User: The target is holo-[acyl-carrier-protein] synthase from Oscillospiraceae: MLRCGCDIIEIERIKKSMEDPRFLQRVFTAGERDYFTQKNSAPQTVAGVFAAKEALVKLVGTGFRGLSFTDIEVVHTPQGKPYYRLAPRAAARLGDYEQLDLSISHDTGRAMAVAVCL

The starting binder is a nanobody, numbered sequentially along its chain: QVQLQESGGGLVQPGGSLRLSCAASGFTVSDYNMGWFRQAPGKEREFVAASDIIFGSANYADSVKGRFTISTDNAKNTVYLQMNSLNSGDTAVYYCAALKFGFNPLSEAEYYDYWGQGTQVTVSS

This is the structural model for those sequences.
């Protein structure tokens, strides 16, 4: 059964949150933080990954309640394509599927992500 | 052992002010979304205010916006609720609560992990 979720976030909100170093540690995995460093910690990059986590949460509805943001990891291929890597407890909550896809985009001021699960 | 201890409740006249305190032990308040809920006799516990540590902001129930302010003192590991312009509808037992960082909505009491025992606020003419 096809399921989807999406999220849109203002980049400026993320930029303000990044002023507190605990924000990155609370929300993002070490792998994600390493990726941000490669991208010079650009706020739009961070906002896109944040939106991706929220998009997946919306896709599952209430199924991710009680989980941490770090149970959802956004990883990028060498070509820059993002995909999800889920901690075991998050994978269990999502259940069976054939495909889980992710797209991230941003414009002037906002970032968005769409998660699709088949 | 996690504990939350509210204090500062009491009797106050309409239009008055009161500051509730919630001292936490067993965890660091800056790592949690801290919230305040209240319960009047015969009613369900309702959301009052909560911190949002992702965005450094606070969420308030519509009935208290502009009158109540949640804040923290990290050095004392304490959360406050400043309550101004009190009216009789604010009479309730006020509870401090802590929500682990994650995907739970801030206004839903059922997801909060730790609760205090409550402090009575009575607004009477």
């Amino acid at each position: 059964m096809l399921r989807c979720g999406c999220d849109i976030i203002e980049i400026e909100r993320i930029k303000k949150s990044m002023e507190d170093p605990r924000f990155l540690q609370r929300v993002f995995t070490a792998g994600e933080r390493d990726y941000f460093t490669q991208k010079n910690s650009a706020p739009q990059t961070v906002a896109g990954v944040f939106a991706a986590k929220e998009a997946l949460v919306k896709l599952v509805g209430t199924g991710f309640r009680g989980l941490s943001f770090t149970d959802i990891e956004v990883v990028h291929t060498p070509q820059g394509k993002p995909y999800y890597r889920l901690a075991p407890r998050a994978a269990a909550r999502l259940g069976d599927y054939e495909q889980l896809d992710l797209s991230i985009s941003h414009d002037t001021g906002r970032a968005m992500a769409v998660a699709v699960c088949l | 052992q996690v504990q939350l201890q509210e204090s500062g409740g009491g009797l106050v006249q309409p239009g008055g002010s009161l500051r509730l305190s919630c001292a936490a032990s067993g965890f660091t308040v800056s790592d949690y979304n801290m919230g305040w809920f209240r319960q009047a006799p015969g009613k369900e516990r309702e959301f009052v205010a909560a911190s949002d540590i992702i965005f450094g902001s606070a969420n308030y129930a519509d009935s208290v916006k502009g009158r109540f302010t949640i804040s923290t003192d990290n050095a004392k590991n304490t959360v406050y609720l400043q309550m101004n312009s009190l009216n009789s509808g604010d009479t309730a037992v006020y509870y401090c609560a802590a929500l682990k960082f994650g995907f739970n909505p801030l206004s839903e009491a059922e997801y909060y992990d730790y609760w205090g025992q409550g402090t009575q606020v009575t607004v009477s003419s």

Model: All structures and binding effects discussed here are computed predictions, not measurements.

User: In the first trial, what's the effect of the binder mutation Gly102→Ser on binding?

Model: Negative, by prediction. Gly102, in CDR3, only grazes target Leu67, Ser68 and Phe69. Serine makes similarly faint contact with target Gly66, Leu67 and Phe69, so the contacts don't explain the drop. The starting design remains the baseline.

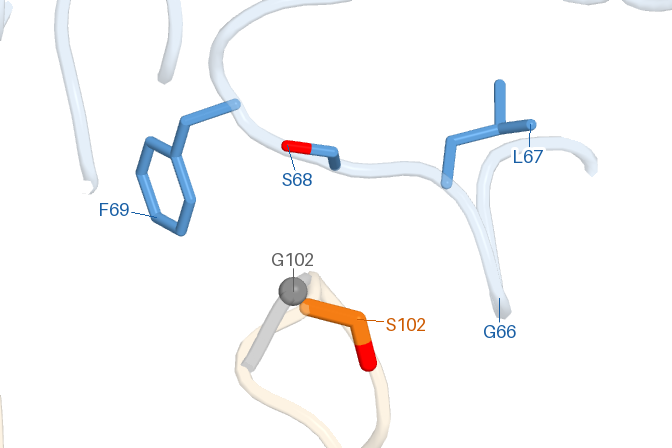
Gly102→Ser is shown with the old residue in gray, the new one in orange, and target Gly66, Leu67, Ser68 and Phe69 in blue. Only one of the repeated predictions is pictured each time, with dashes for its possible hydrogen bonds; the discussion ignores those that don't recur across predictions.

User: I only want variants that improve binding. Does Gly102→Phe qualify?

Model: It doesn't; predicted binding goes down. The ring rests against target Phe69, but binder Ser30 and Ile54 lose their hydrogen bonds to target Arg22 and Ser17, and binder Phe101 leaves target Val27. The added bulk may shift the binder in its site.

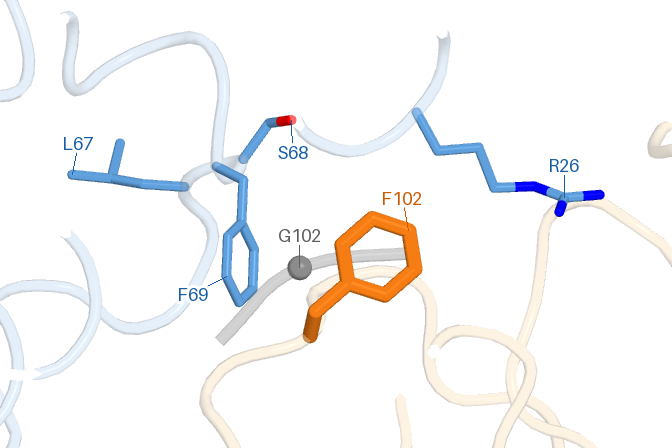
Gly102→Phe is shown with target Arg26, Leu67, Ser68 and Phe69.

User: If we make Phe101→Pro and Phe103→Leu, do we lose affinity?

Model: No, we are predicted to gain it, and this CDR3 pair enters the baseline. Phe101 lies against target Arg26, Val27 and Phe69, whereas proline only brushes Arg26, which binder Ile54 now contacts. Leu103 keeps the packing with target Val57 and Leu67 through Phe69, plus the backbone hydrogen bond to Leu67, while trading Ile72 for Phe64. Smaller side chains may seat the loop better, though neither mutation is tested alone.

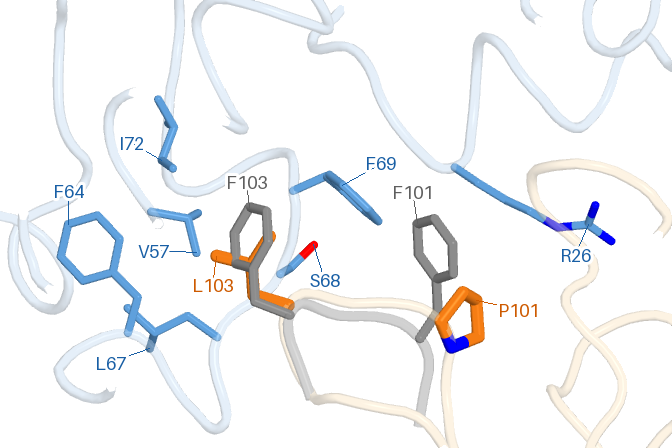
Phe101→Pro and Phe103→Leu are shown with target Arg26, Val57, Phe64, Leu67, Phe69 and Ile72.

User: Are Ile53→Leu, Phe55→Ser and Leu103→Ser together expected to enhance or reduce affinity?

Model: They are expected to reduce it sharply, and no reliable binding arrangement emerges. In the baseline's CDR2, Ile53 meets target Arg26, and Phe55 meets target Ile9, Arg13 and Phe50. Small polar serines probably cannot replace the nonpolar surface that Phe55 and Leu103 bury.

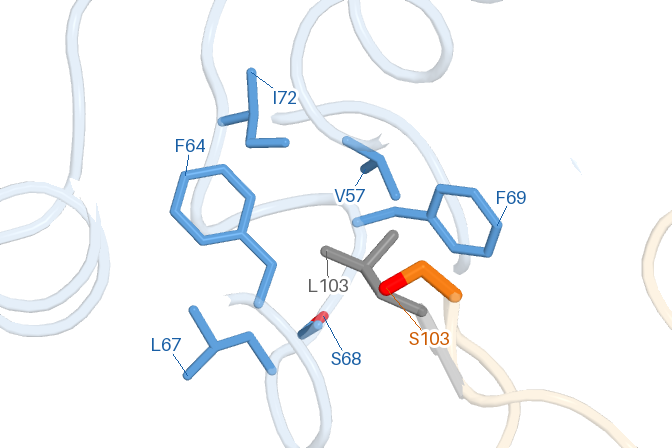
Leu103→Ser is overlaid on the baseline pose, with target Val57, Phe64, Leu67, Phe69 and Ile72.

User: What's the effect of Gly102→Arg, Leu103→Lys and Glu108→Lys?

Model: Strongly negative in the prediction, with the binder's placement uncertain. Lysine puts a charge where Leu103 sits among hydrophobic target residues, and Glu108, which skims target Arg65, has its charge reversed. Both burial of charge and repulsion could contribute.

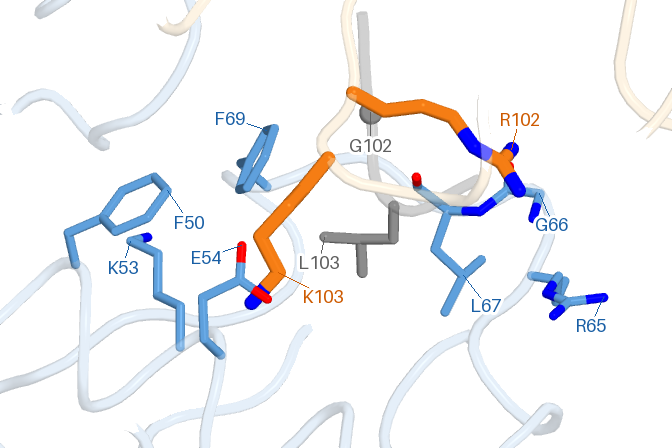
Leu103→Lys and Gly102→Arg are overlaid on the baseline pose, with target Phe50, Lys53, Glu54, Arg65 and Phe69.

User: Does Asp52→Glu with Leu103→Phe qualify as an improvement?

Model: It doesn't; modelled binding goes down. Neither acid at CDR2 position 52 makes lasting target contact. Phe103 regains target Ile72 and loses Phe64, while binder Phe55 picks up target Ile14. This fits a preference for leucine at 103, although Glu52 could be responsible indirectly.

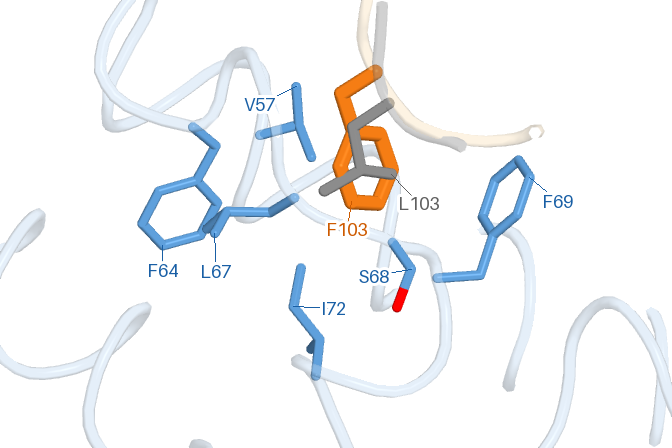
Leu103→Phe is shown with target Val57, Phe64, Leu67, Phe69 and Ile72.

User: If we make Ile53→Val, do we lose affinity?

Model: Yes, predicted affinity falls. Isoleucine leans on Arg26 in a target helix, and valine, a carbon shorter, scarcely reaches it. That extra reach seems useful, since arginine offers a nonpolar stalk as well as a charge.

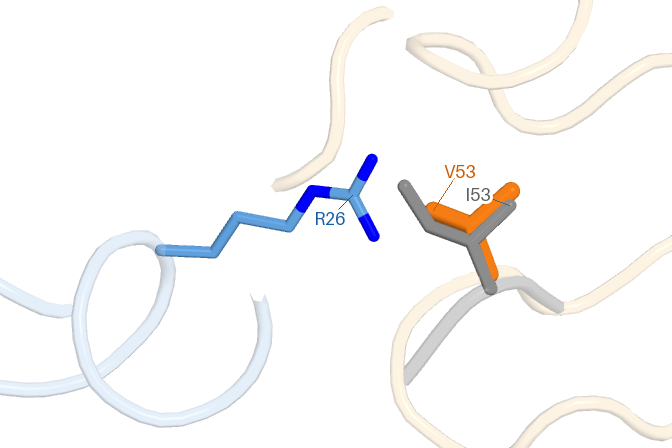
Ile53→Val is shown with target Arg26.

User: Is Ser30→Phe with Pro105→Ala expected to be affinity-enhancing or affinity-reducing?

Model: Expected to be strongly reducing. In CDR1, Phe30 keeps the backbone hydrogen bond to target Arg26, but replaces serine's bond to target Arg22 with packing against Asp20 and Arg22. In CDR3, alanine loses proline's contact with target Arg65. Either loss could matter.

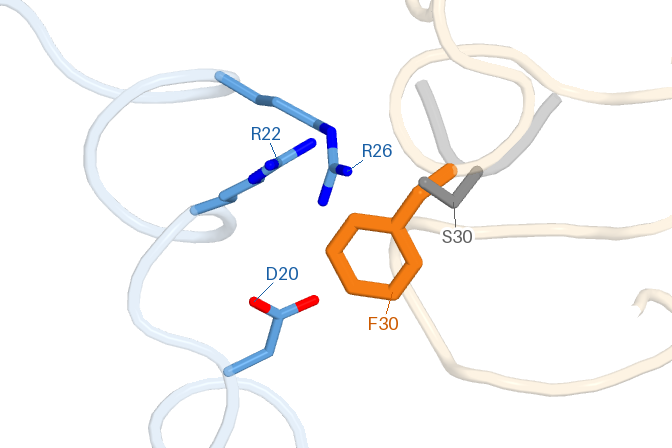
Ser30→Phe is shown with target Asp20, Arg22 and Arg26.

User: What's the effect of Asn104→Leu on binding?

Model: Predicted to be very negative. Asn104 lies against target Arg65 and hydrogen-bonds to the backbone of target Gly66, while the leucine variant finds no dependable pose. Leucine is similar in size but cannot make that bond, which suggests that polarity matters here.

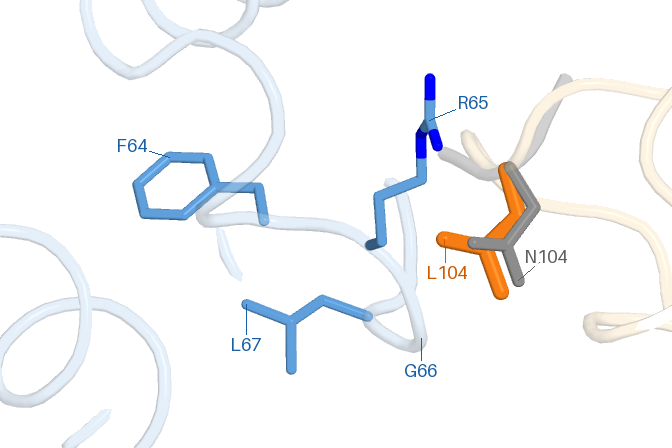
Asn104→Leu is overlaid on the baseline pose, with target Phe64, Arg65, Gly66 and Leu67.

User: Does the combination of Asp31→Gly, Ile54→Thr and Phe55→His qualify as a gain?

Model: It doesn't; computed binding drops steeply, and the pose is unresolved. Glycine removes the charge behind Asp31's salt bridges to target Arg22 and Arg26. Ile54 nestles among target Phe23, Arg26, Val27, Phe50 and Phe69, with binder Phe55 alongside. Threonine and histidine may be too polar for this largely hydrophobic patch.

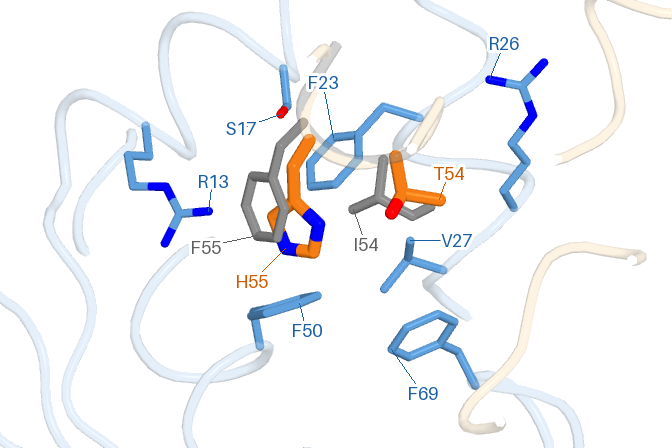
Ile54→Thr and Phe55→His are overlaid on the baseline pose, with target Arg13, Phe23, Val27, Phe50 and Phe69.

User: If we make Phe55→Leu, Leu103→Tyr and Asn104→Ile, do we lose affinity?

Model: Yes, predicted affinity falls a long way. Leu55 keeps phenylalanine's partners. Tyr103 exchanges target Phe64 for Ile72 and adds a backbone hydrogen bond to Gly66. Ile104 touches target Gly66 but loses asparagine's bond to it and the Arg65 contact. That echoes Asn104→Leu, though the other mutations may share the cost.

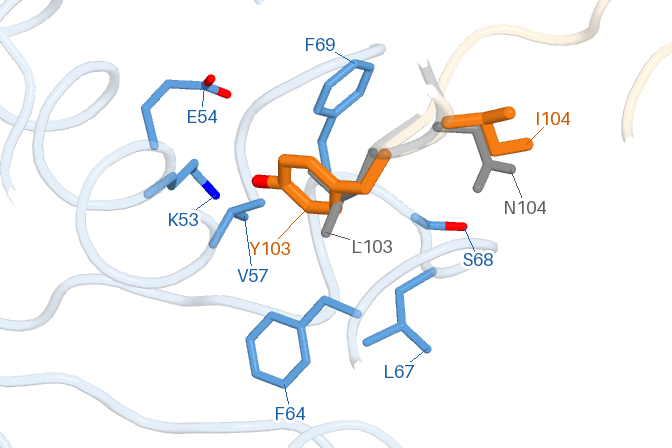
Leu103→Tyr and Asn104→Ile are shown with target Lys53, Glu54, Val57, Phe64, Leu67 and Phe69.

User: Is Ser30→Gly with Tyr111→Ser expected to enhance or reduce affinity?

Model: It is expected to reduce it. Gly30 retains the backbone bond to target Arg26 but has no hydroxyl for Arg22. In CDR3, Ser111 loses the tyrosine's contact with target Arg65. Each mutation plausibly removes something useful.

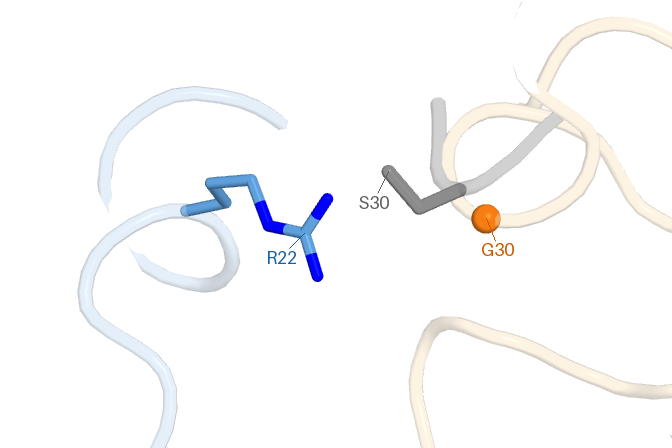
Ser30→Gly is shown with target Arg22.

User: What's the effect of Ile54→Trp with Glu108→Tyr?

Model: Strongly negative, as modelled, with no trustworthy placement of the binder. Tryptophan may be too large for isoleucine's niche by target Phe23 and Phe50, and tyrosine removes a negative charge near target Arg65.

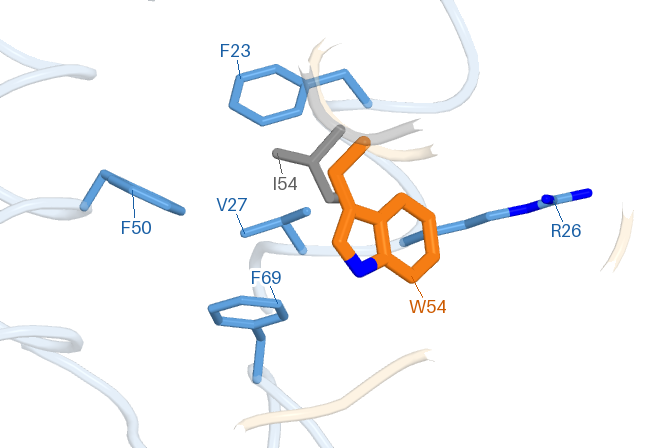
Ile54→Trp is shown with target Phe23, Arg26, Val27, Phe50 and Phe69.

User: Do Gly102→Ser, Glu108→Asp and Tyr111→His together qualify as an improvement?

Model: They qualify; predicted binding goes up, and all three join the baseline. Where Glu108 only skims target Arg65, Asp108 presses against it and forms a salt bridge. His111 keeps the Arg65 contact and adds target Gly66, while Ser102 still makes only glancing contact. Elsewhere, binder Pro101 and Leu103 gain packing with target Arg26 and Ile72 respectively, and binder Ile54 loses target Phe69. Since Gly102→Ser alone is unfavorable in the starting design, the gain probably comes from around Arg65, but no variant isolates it.

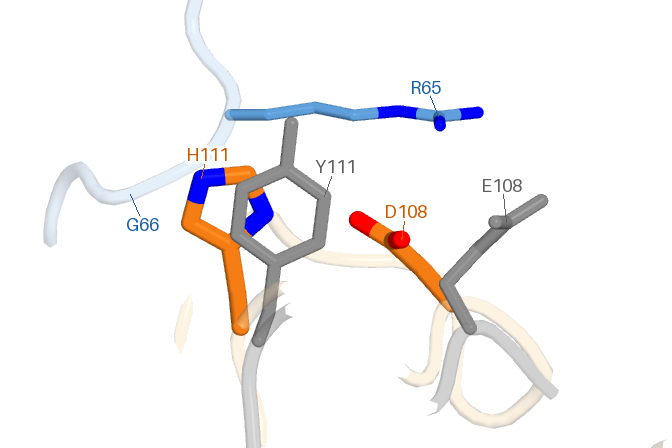
Tyr111→His and Glu108→Asp are shown with target Arg65 and Gly66.

User: If we make Ser30→Asn and Ile54→Trp, do we lose affinity?

Model: Yes, computed affinity falls heavily, and no clear pose remains. In this baseline, Ser30 has a backbone hydrogen bond with target Arg26, and Ile54 has one with target Ser17 while touching Phe23, Val27 and Phe50. Both Trp54 variants fare badly, which points to crowding, although each carries another mutation.

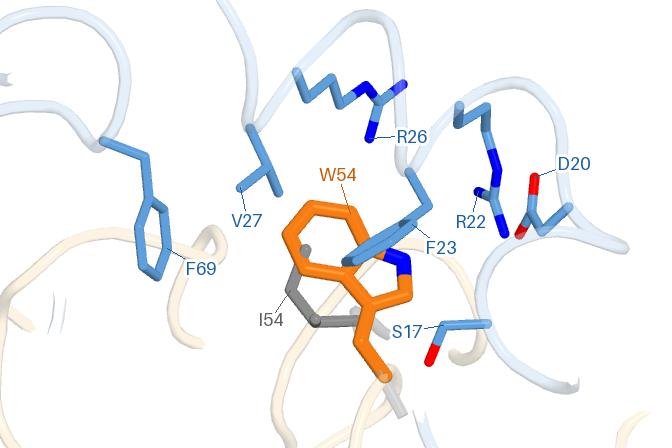
Ile54→Trp is shown with target Ser17, Phe23, Arg26, Val27 and Phe69.

User: Is Pro105→Ser expected to be affinity-enhancing or affinity-reducing?

Model: Expected to be greatly reducing. Serine gives up proline's contact with target Arg65. Binder Asp108 also stops packing against that arginine, and binder Leu103 loses target Ile72. These wider losses suggest that proline's rigid ring holds CDR3 in shape.

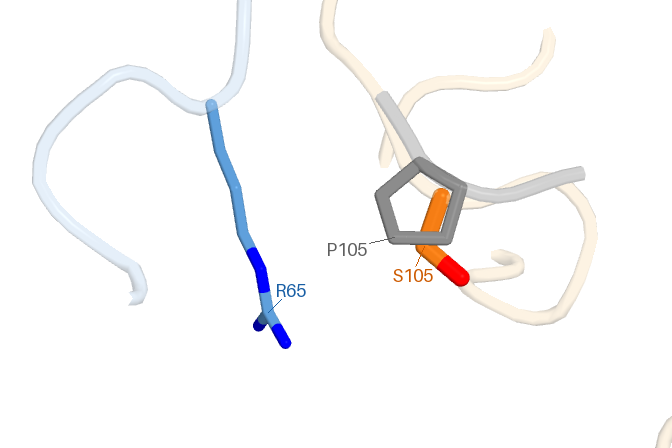
Pro105→Ser is shown with target Arg65.

User: What's the effect of Asn104→Ser?

Model: Positive, by prediction, so it is carried forward. Serine keeps the hydrogen bond to the backbone of target Gly66 while shedding asparagine's contact with Arg65. Together with the leucine and isoleucine variants, this suggests that the bond matters more than the packing, and that a smaller polar residue makes it more comfortably.

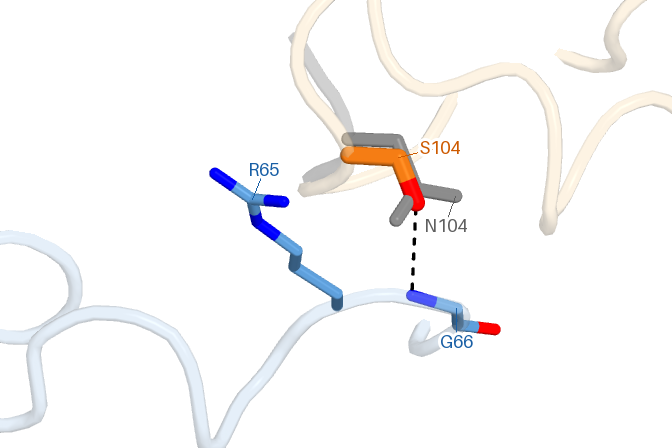
Asn104→Ser is shown with target Arg65 and Gly66.

User: Which design is best overall?

Model: It carries Phe101→Pro, Gly102→Ser, Phe103→Leu, Asn104→Ser, Glu108→Asp and Tyr111→His. It is predicted to bind far better than the starting design, with a confidently modelled interface.

Its sequence is: QVQLQESGGGLVQPGGSLRLSCAASGFTVSDYNMGWFRQAPGKEREFVAASDIIFGSANYADSVKGRFTISTDNAKNTVYLQMNSLNSGDTAVYYCAALKPSLSPLSDAEHYDYWGQGTQVTVSS

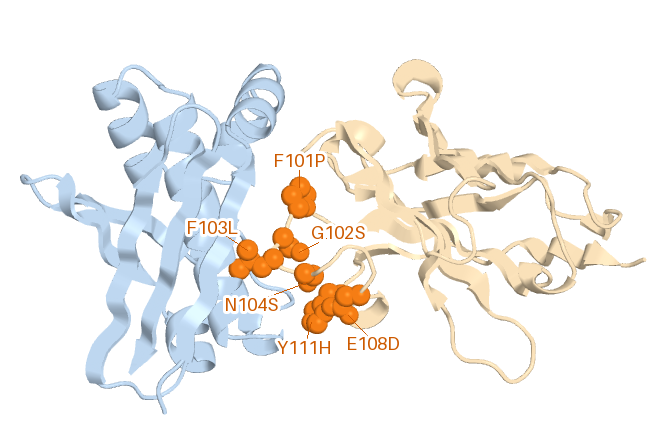
The final complex is shown with the target in pale blue, the binder in pale orange and the mutated side chains as orange spheres.

User: What does this target want from a binder?

Model: The predictions favor well-fitted hydrophobic anchors: Ile54 and Phe55 around target Phe23, Phe50 and Ile9, and Leu103 among target Val57, Phe64 and Phe69, with its backbone bonded to Leu67. Target Arg22 and Arg26 suit a hydroxyl at binder position 30, an acid at 31 and isoleucine's reach at 53.

At the target's Arg65 and Gly66 loop, they favor a small hydrogen-bonding residue at binder position 104, proline at 105 and a ring at 111. Asp108 may help, though its salt bridge is not a steady feature of the final model.

They disfavor hydrophobic residues at 104 and replacing Pro105. Judging from combined mutations, they also argue against tryptophan at 54, polar replacements for the anchors and added positive charge in CDR3.